# Tuning a nanobody against a DUF1330 protein

The target was a DUF1330 domain-containing protein from Gammaproteobacteria.

Target sequence: MRFEMLVGLNLSNESLYTAYREAMAPLLTAHEGGFGCDFKVSEVLKAPADTGDATSINRVFTIYFASEQQKDAFFNHEAYQAIKAEYFEKSVNSTTIIASYFNTN

Starting nanobody, numbered sequentially along the chain: EVQLVESGGGLVQAGGSLRLFCAASGFTISDYFTAWLRQAPGKRREWVALILRSGKTLYADSVKDRFTISRDNAKNTVSLQMNSLKPEDTAIYFCARGVGEDAALWGQGTQVTVSS

Computed backbone of the complex, before any changes:
């Protein structure tokens, strides 16, 4: 059983976002994490009324971890924070956590 | 094919020094983020040091001021200089980079053993 999140992003710079993914991948693997589904969004047809940022989502993916504790450890890790500051913050306008759940996959 | 190969591990006395090497083949190492991680017996793999494409470096608190990561573009290698070694540094050391947006390439690891 793993902890999984369905995430939507508003990307502003695809090449810098790719650099982010490449930099974070070894650390993600060391925290027993990975990506599942991964989509570029051509158009947002409907979003909940109170999630204004969701109307600009152009990338949707799932990210998973062996546990919620591993998810917290990963995102709070100082190496991740450095990678985030260098790449993610410069390439992503907004992040929407669409859902969080446990998965038996 | 693309590969990372670690070398330079061995047995060393506490307080000593050792230099590890991560050799890249099939790609140019300076085009990628490179990290060193380590795994001690019975423990999870933990991050040690990283070097970004830009050359910026970051270290885990446990090795800061003792370890230095560097990149040699001419030899297509990343190295880890480890000084003032402690028994707690005993581990298999791995270098790694990202592959695309969702995977990592790992070397086979090199054993470092620090005797008290």
């Amino acid at each position: 059983m793993r902890f999984e999140m369905l995430v939507g992003l508003n990307l502003s710079n695809e090449s810098l976002y790719t650099a982010y993914r490449e930099a974070m991948a070894p650390l993600l693997t060391a925290h027993e994490g990975g990506f599942g589904c991964d989509f570029k969004v051509s158009e947002v047809l409907k979003a909940p009324a109170d999630t204004g940022d969701a109307t600009s989502i152009n990338r949707v993916f799932t990210i998973y971890f062996a546990s919620e504790q591993q998810k917290d450890a990963f995102f709070n890790h100082e190496a991740y924070q450095a990678i985030k500051a260098e790449y993610f913050e410069k390439s992503v306008n907004s992040t929407t956590i669409i859902a969080s759940y446990f998965n038996t996959n | 094919e693309v590969q990372l190969v670690e070398s330079g591990g061995g047995l060393v006395q506490a307080g000593g020094s050792l230099r590890l090497f991560c050799a890249a083949s099939g790609f140019t190492i300076s085009d990628y983020f490179t990290a060193w991680l380590r795994q001690a017996p019975g423990k999870r793999r933990e991050w040690v040091a990283l070097i970004l494409r830009s050359g910026k470096t970051l270290y885990a608190d446990s090795v800061k001021d003792r370890f230095t990561i560097s990149r040699d573009n001419a030899k297509n290698t990343v190295s880890l200089q480890m000084n003032s070694l402690k028994p707690e540094d005993t581990a298999i050391y791995f270098c790694a980079r990202g592959v695309g947006e969702d995977a990592a390439l790992w070397g086979q690891g090199t054993q470092v053993t620090v005797s008290s």

Every structure here was predicted, and every verdict on binding came from computing on those structures rather than from measurement.

## CDR1 and CDR3 along the target's helices

The first round combined F33Y in the nanobody's CDR1 with G100R in CDR3. F33 packed against the target's A23 and I83, while G100 only grazed R21 and E22. The model judged the pair far less likely to bind. It could not place the nanobody reliably, so whether the added hydroxyl or the bulky arginine was responsible stayed unclear.

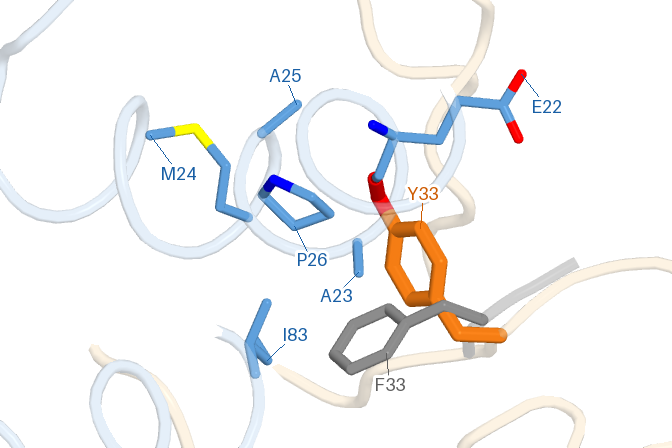
F33Y, with the old side chain in gray, the new one in orange and target residues including A23 and I83 in blue. Only one of the repeated predictions is pictured each time, with dashes for its possible hydrogen bonds; the text counts only contacts that most of the models share.

Next came V99L and E101I in CDR3. V99 had no stable contact. E101 packed on and hydrogen-bonded to the target's T18 and R21, and formed salt bridges with R21 and R59, though it also lay near the like-charged D38. Binding became less likely, by the model. L99 found no lasting partner, and I101 merely rested on R21, suggesting that the lost polar bonds were the cost.

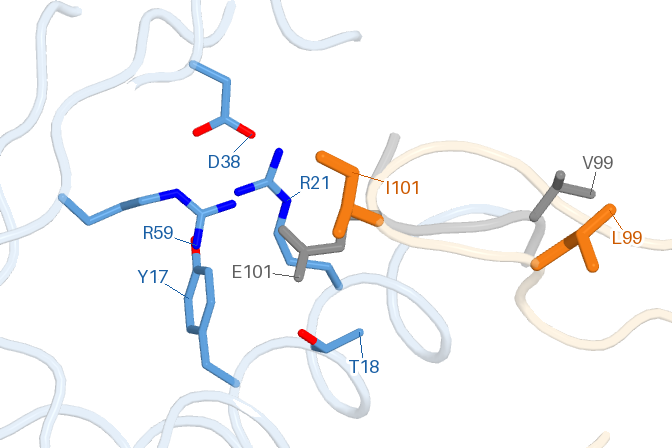
E101I and V99L, shown with the target's T18, R21, D38 and R59.

E101Y changed that same glutamate on its own, and it too was less likely to bind in the model. Tyrosine packed on the target's T18 and R21 without the hydrogen bonds or salt bridges, and the nanobody's R53 lost its salt bridge to the target's E22. A neutral ring seemed a poor substitute for an acid beside these arginines.

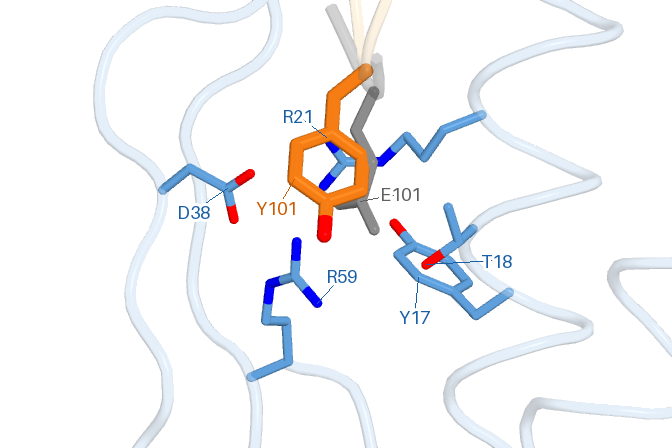
E101Y beside the target's T18, R21 and R59.

The following round paired S54T in CDR2 with G98Q in CDR3. S54 brushed the target's E86, and G98 made a backbone-to-backbone hydrogen bond with its E22. The predicted chance of binding fell steeply. No dependable arrangement of the complex emerged, and the round could not separate the two mutations.

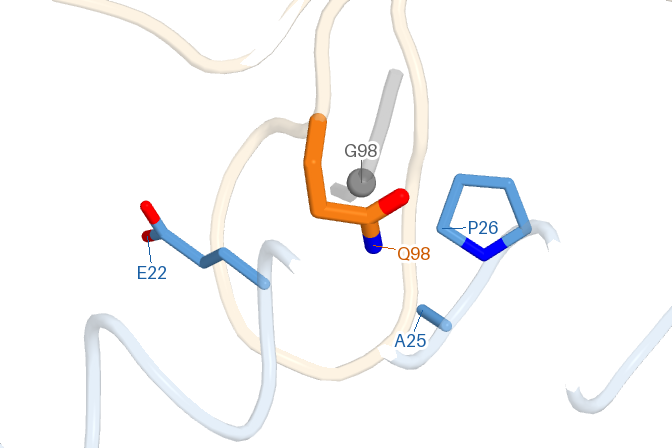
G98Q near the target's E22, A25 and P26.

G98E then replaced the same backbone-bonded glycine alone. The model rated it far less likely to bind and again failed to settle on a complex. Glycine lets a loop bend sharply and approach a helix closely, so a side chain here may have obstructed the fit. An acid beside the target's E22 could have added repulsion.

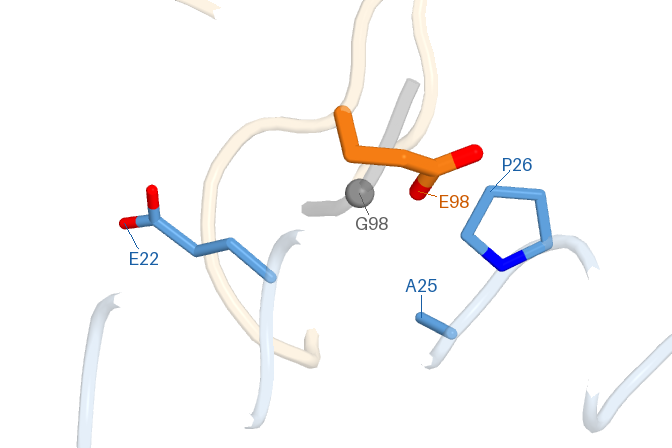
G98E with the target's E22, A25 and P26.

Further along CDR3, A104K put a long, positive side chain where alanine had packed on the target's P26. This design was far less likely to bind, according to the model. With no trustworthy placement to inspect, the cause was uncertain, though lysine's charge may have suited the spot poorly.

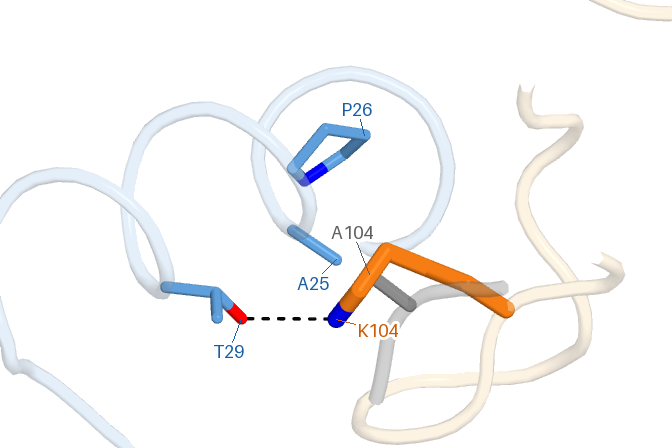
A104K next to the target's A25, P26 and T29.

## CDR1 and CDR2 around the target's E22 and Y87

R53E reversed the charge of a CDR2 residue that formed a salt bridge with the target's E22. The modelled likelihood of binding stayed about the same. E53 hydrogen-bonded to the target's Y87 instead, perhaps trading one modest interaction for another. The starting nanobody remained the parent sequence.

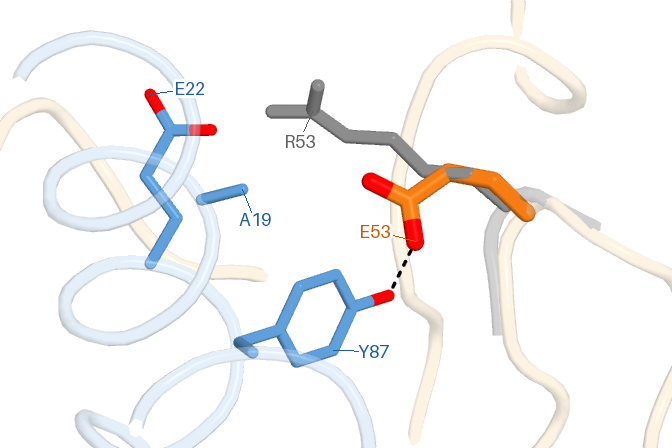
R53E among the target's A19, E22 and Y87.

F33H swapped the CDR1 ring lying on the target's A23 and I83 for a smaller, polar one. The model found it more likely to bind, and it became the parent sequence. H33 hydrogen-bonded to the backbone of the target's A19 and packed on E22, A23 and Y87. In CDR2, L50 moved from the target's A79 to I83, and L52 reached Y87. Histidine probably fit because it offered a flat packing face plus a hydrogen bond that phenylalanine's ring cannot make.

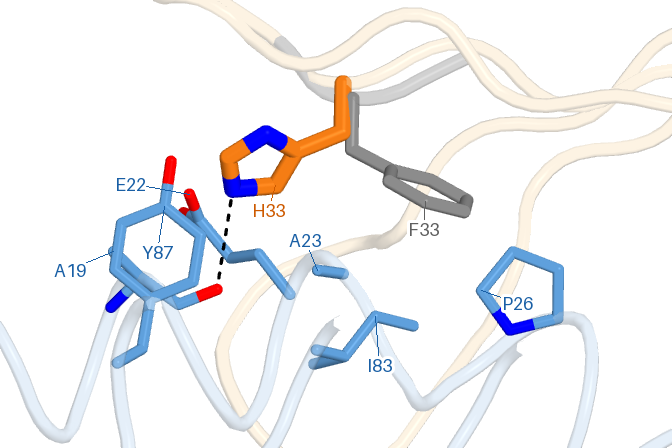
F33H with the target's A19, E22, A23, I83 and Y87.

Y32R in CDR1 arrived together with S54T. Y32 had no consistent contact, and S54 only skimmed the target's E86. Together they made binding more likely by the model, and both joined the parent sequence. R32 formed a salt bridge with the target's E22, while T54 lightly touched E86 and Y87. The charge pair was a plausible explanation, but neither mutation was tested alone.

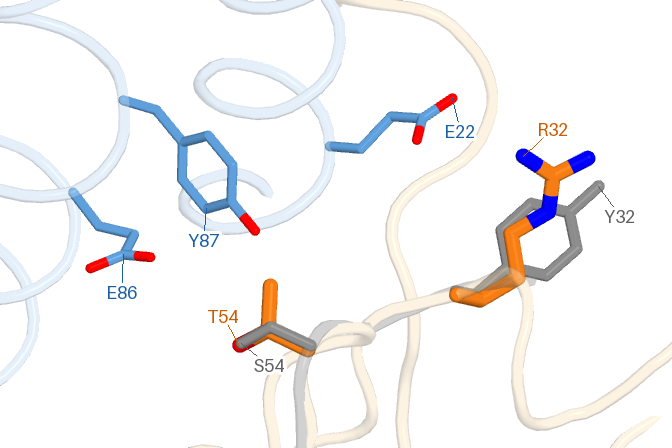
S54T and Y32R, with the target's E22, E86 and Y87.

## CDR3 and its neighbors, from the target's T18 to T29

R32S and A104P replaced the arginine paired with the target's E22 and the alanine resting on its P26. The result was less likely to bind, by the model. S32 made no lasting contact, while P104 packed on the target's A25 and P26. The nanobody's E101 also lost its packing on T18 and its backbone bond to R21. The missing salt bridge, a proline-stiffened loop or both could have been responsible.

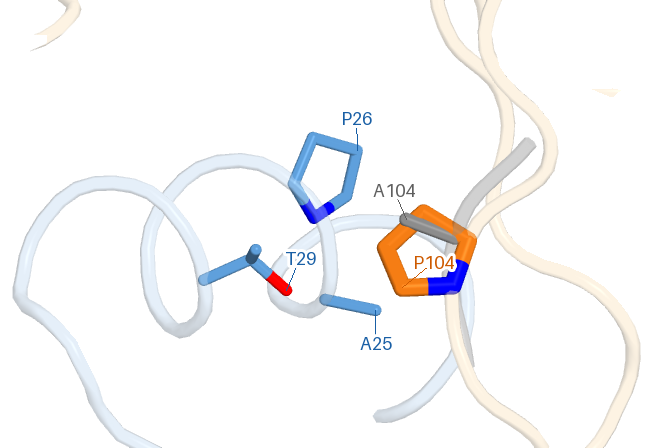
A104P against the target's A25, P26 and T29.

E101I returned as a single mutation. In this parent sequence, E101 hydrogen-bonded to the target's T18 and R21 and formed a salt bridge with R59. The model considered the mutant far less likely to bind. I101 touched only the target's D38, and the nanobody's G98 lost its backbone bond to E22. The glutamate apparently anchored the loop, which mattered more than any repulsion from D38.

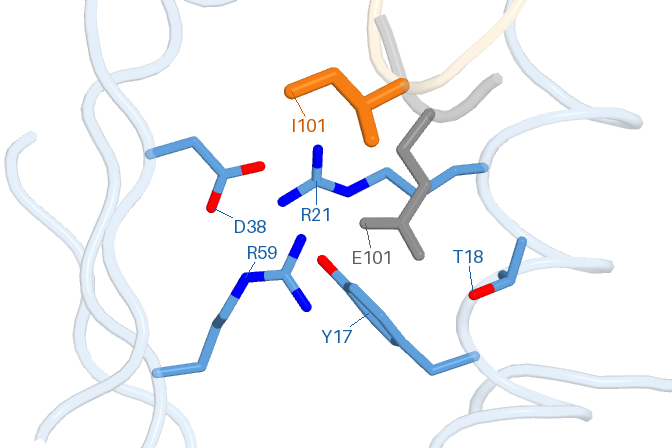
E101I with the target's T18, R21, D38 and R59.

A104E placed an acid at the alanine that contacted the target's P26. The design was about as likely to bind as the parent sequence, by the model, and was not kept. E104 packed on the target's A25 and hydrogen-bonded to T29, so there was evidently room for a longer side chain. Losses elsewhere, including the nanobody's D102 leaving the target's F35, may have offset the gains.

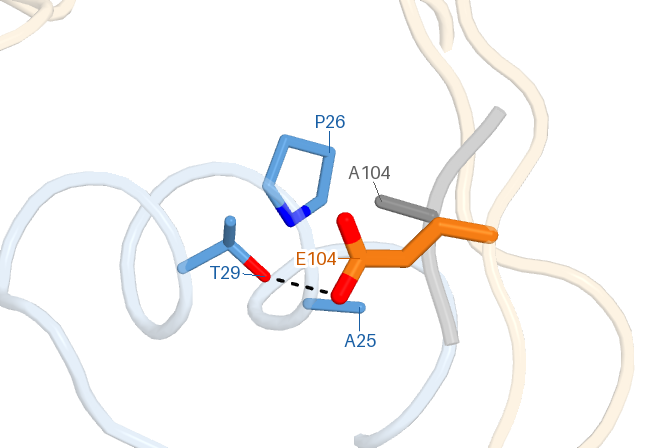
A104E alongside the target's A25, P26 and T29.

Another round joined Y59N in CDR2 with A96L at the base of CDR3. Y59 hardly reached the target's E78, and A96 packed on its P26. The model put the pair down as less likely to bind. N59 remained marginal and L96 still met P26, but the nanobody's framework residue W106 shifted from the target's P26 and T29 to A30. Leucine may have crowded it aside, although Y59N could also have contributed.

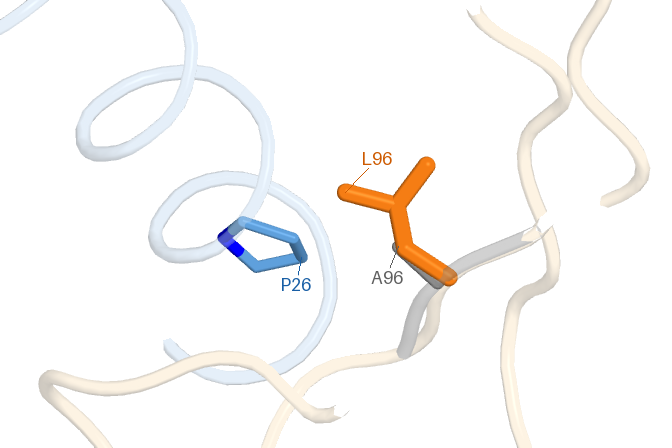
A96L at the target's P26.

## The rim of CDR1 and CDR2, and the CDR3 loop

D31N and T54N altered a CDR1 residue with no regular contact and a CDR2 residue that just grazed the target's E86 and Y87. The predicted chance of binding was essentially unchanged, and the parent sequence stood. N31 still had no steady partner, while N54 hydrogen-bonded to the target's E86. Such a bond at the rim may gain little over bonding with water.

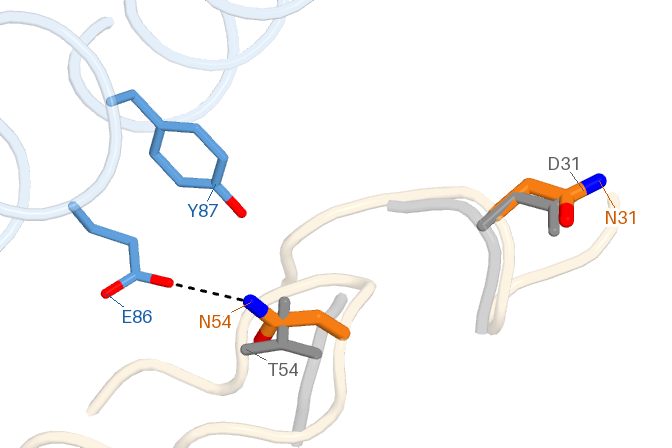
T54N and D31N, with the target's E86 and Y87.

R32N and G100L replaced the arginine bridged to the target's E22 and the glycine skimming R21 and E22. By the model, binding was far less likely, and no convincing complex formed. Both designs that replaced G100 had ended this way, hinting that the loop needed glycine there, but each carried a second mutation.

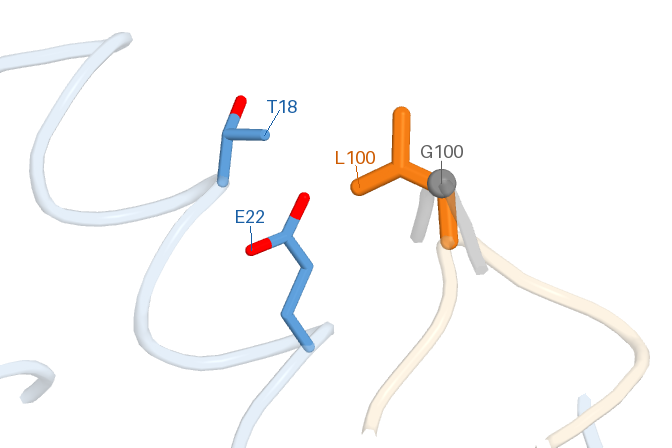
G100L near the target's T18 and E22.

A104L gave a larger hydrophobic side chain to the position packing on the target's P26. This nanobody was more likely to bind in the model's view and became the parent sequence. L104 spread across the target's A25, P26 and T29. The nanobody's A35 and L37 also closed on P26, and its R44 reached the target's E32, though some contacts with E78 and E86 were lost. Leucine seemed to cover this largely nonpolar patch better than alanine, without the charge of lysine or glutamate.

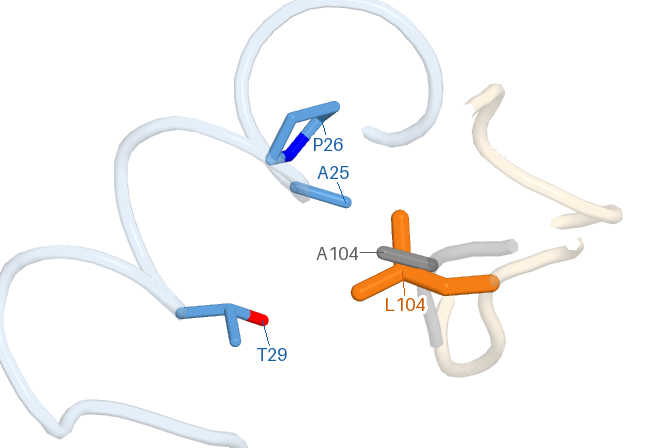
A104L with the target's A25, P26 and T29.

G98H added a ring to a CDR3 glycine that now only brushed the target's E22 and A25. The model ranked it less likely to bind, so it was dropped. H98 packed on E22, but the nanobody's R32 lost its salt bridge to that residue and G100 lost its backbone bond to it. Although R53 picked up a salt bridge with E22, the added bulk appeared to disturb a crowded spot.

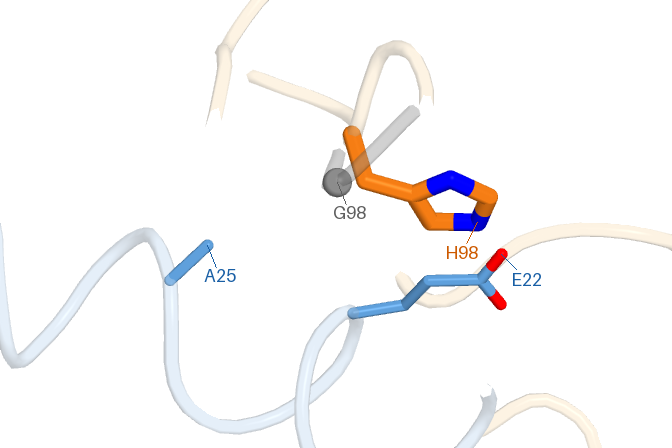
G98H beside the target's E22 and A25.

## The interface as a whole

The best design carried Y32R, F33H, S54T and A104L. By the model, it was far more likely to bind than the starting nanobody, and its interface was predicted with confidence.

Final nanobody: EVQLVESGGGLVQAGGSLRLFCAASGFTISDRHTAWLRQAPGKRREWVALILRTGKTLYADSVKDRFTISRDNAKNTVSLQMNSLKPEDTAIYFCARGVGEDALLWGQGTQVTVSS

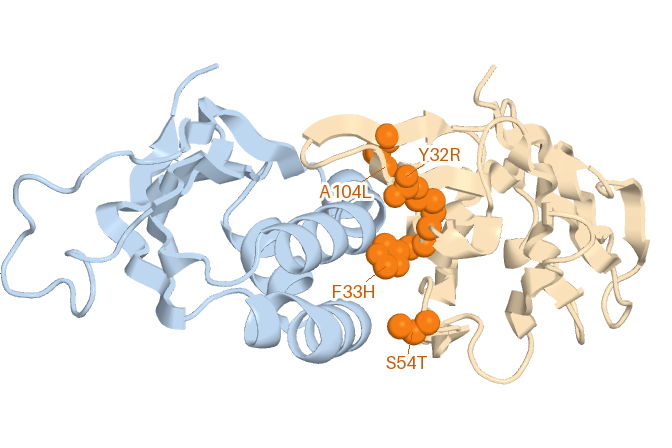
The final complex, with the target in pale blue, the nanobody in pale orange and the side chains that differ from the start as orange spheres.

The predictions favored three features along the target's helices. Near its T18, R21 and R59, they favored glutamate at nanobody position 101, where it could form hydrogen bonds and a salt bridge. Near the target's A19, E22 and Y87, they favored histidine at 33, with arginine at 32 as a probable help. Over the target's A25, P26 and T29, they favored leucine at 104. The nanobody's W47, L50, L52 and L58 supplied further hydrophobic packing, mainly on the target's stretch from H77 to Y87, while R44 and K64 paired with the target's E32 and E78.

The predictions argued against side chains at nanobody position 98, isoleucine or tyrosine at 101, and lysine at 104. They also leaned toward keeping G100 and a small residue at 96, though that evidence came only from paired mutations. Positions 31, 53 and 54 appeared tolerant of the polar substitutions tried.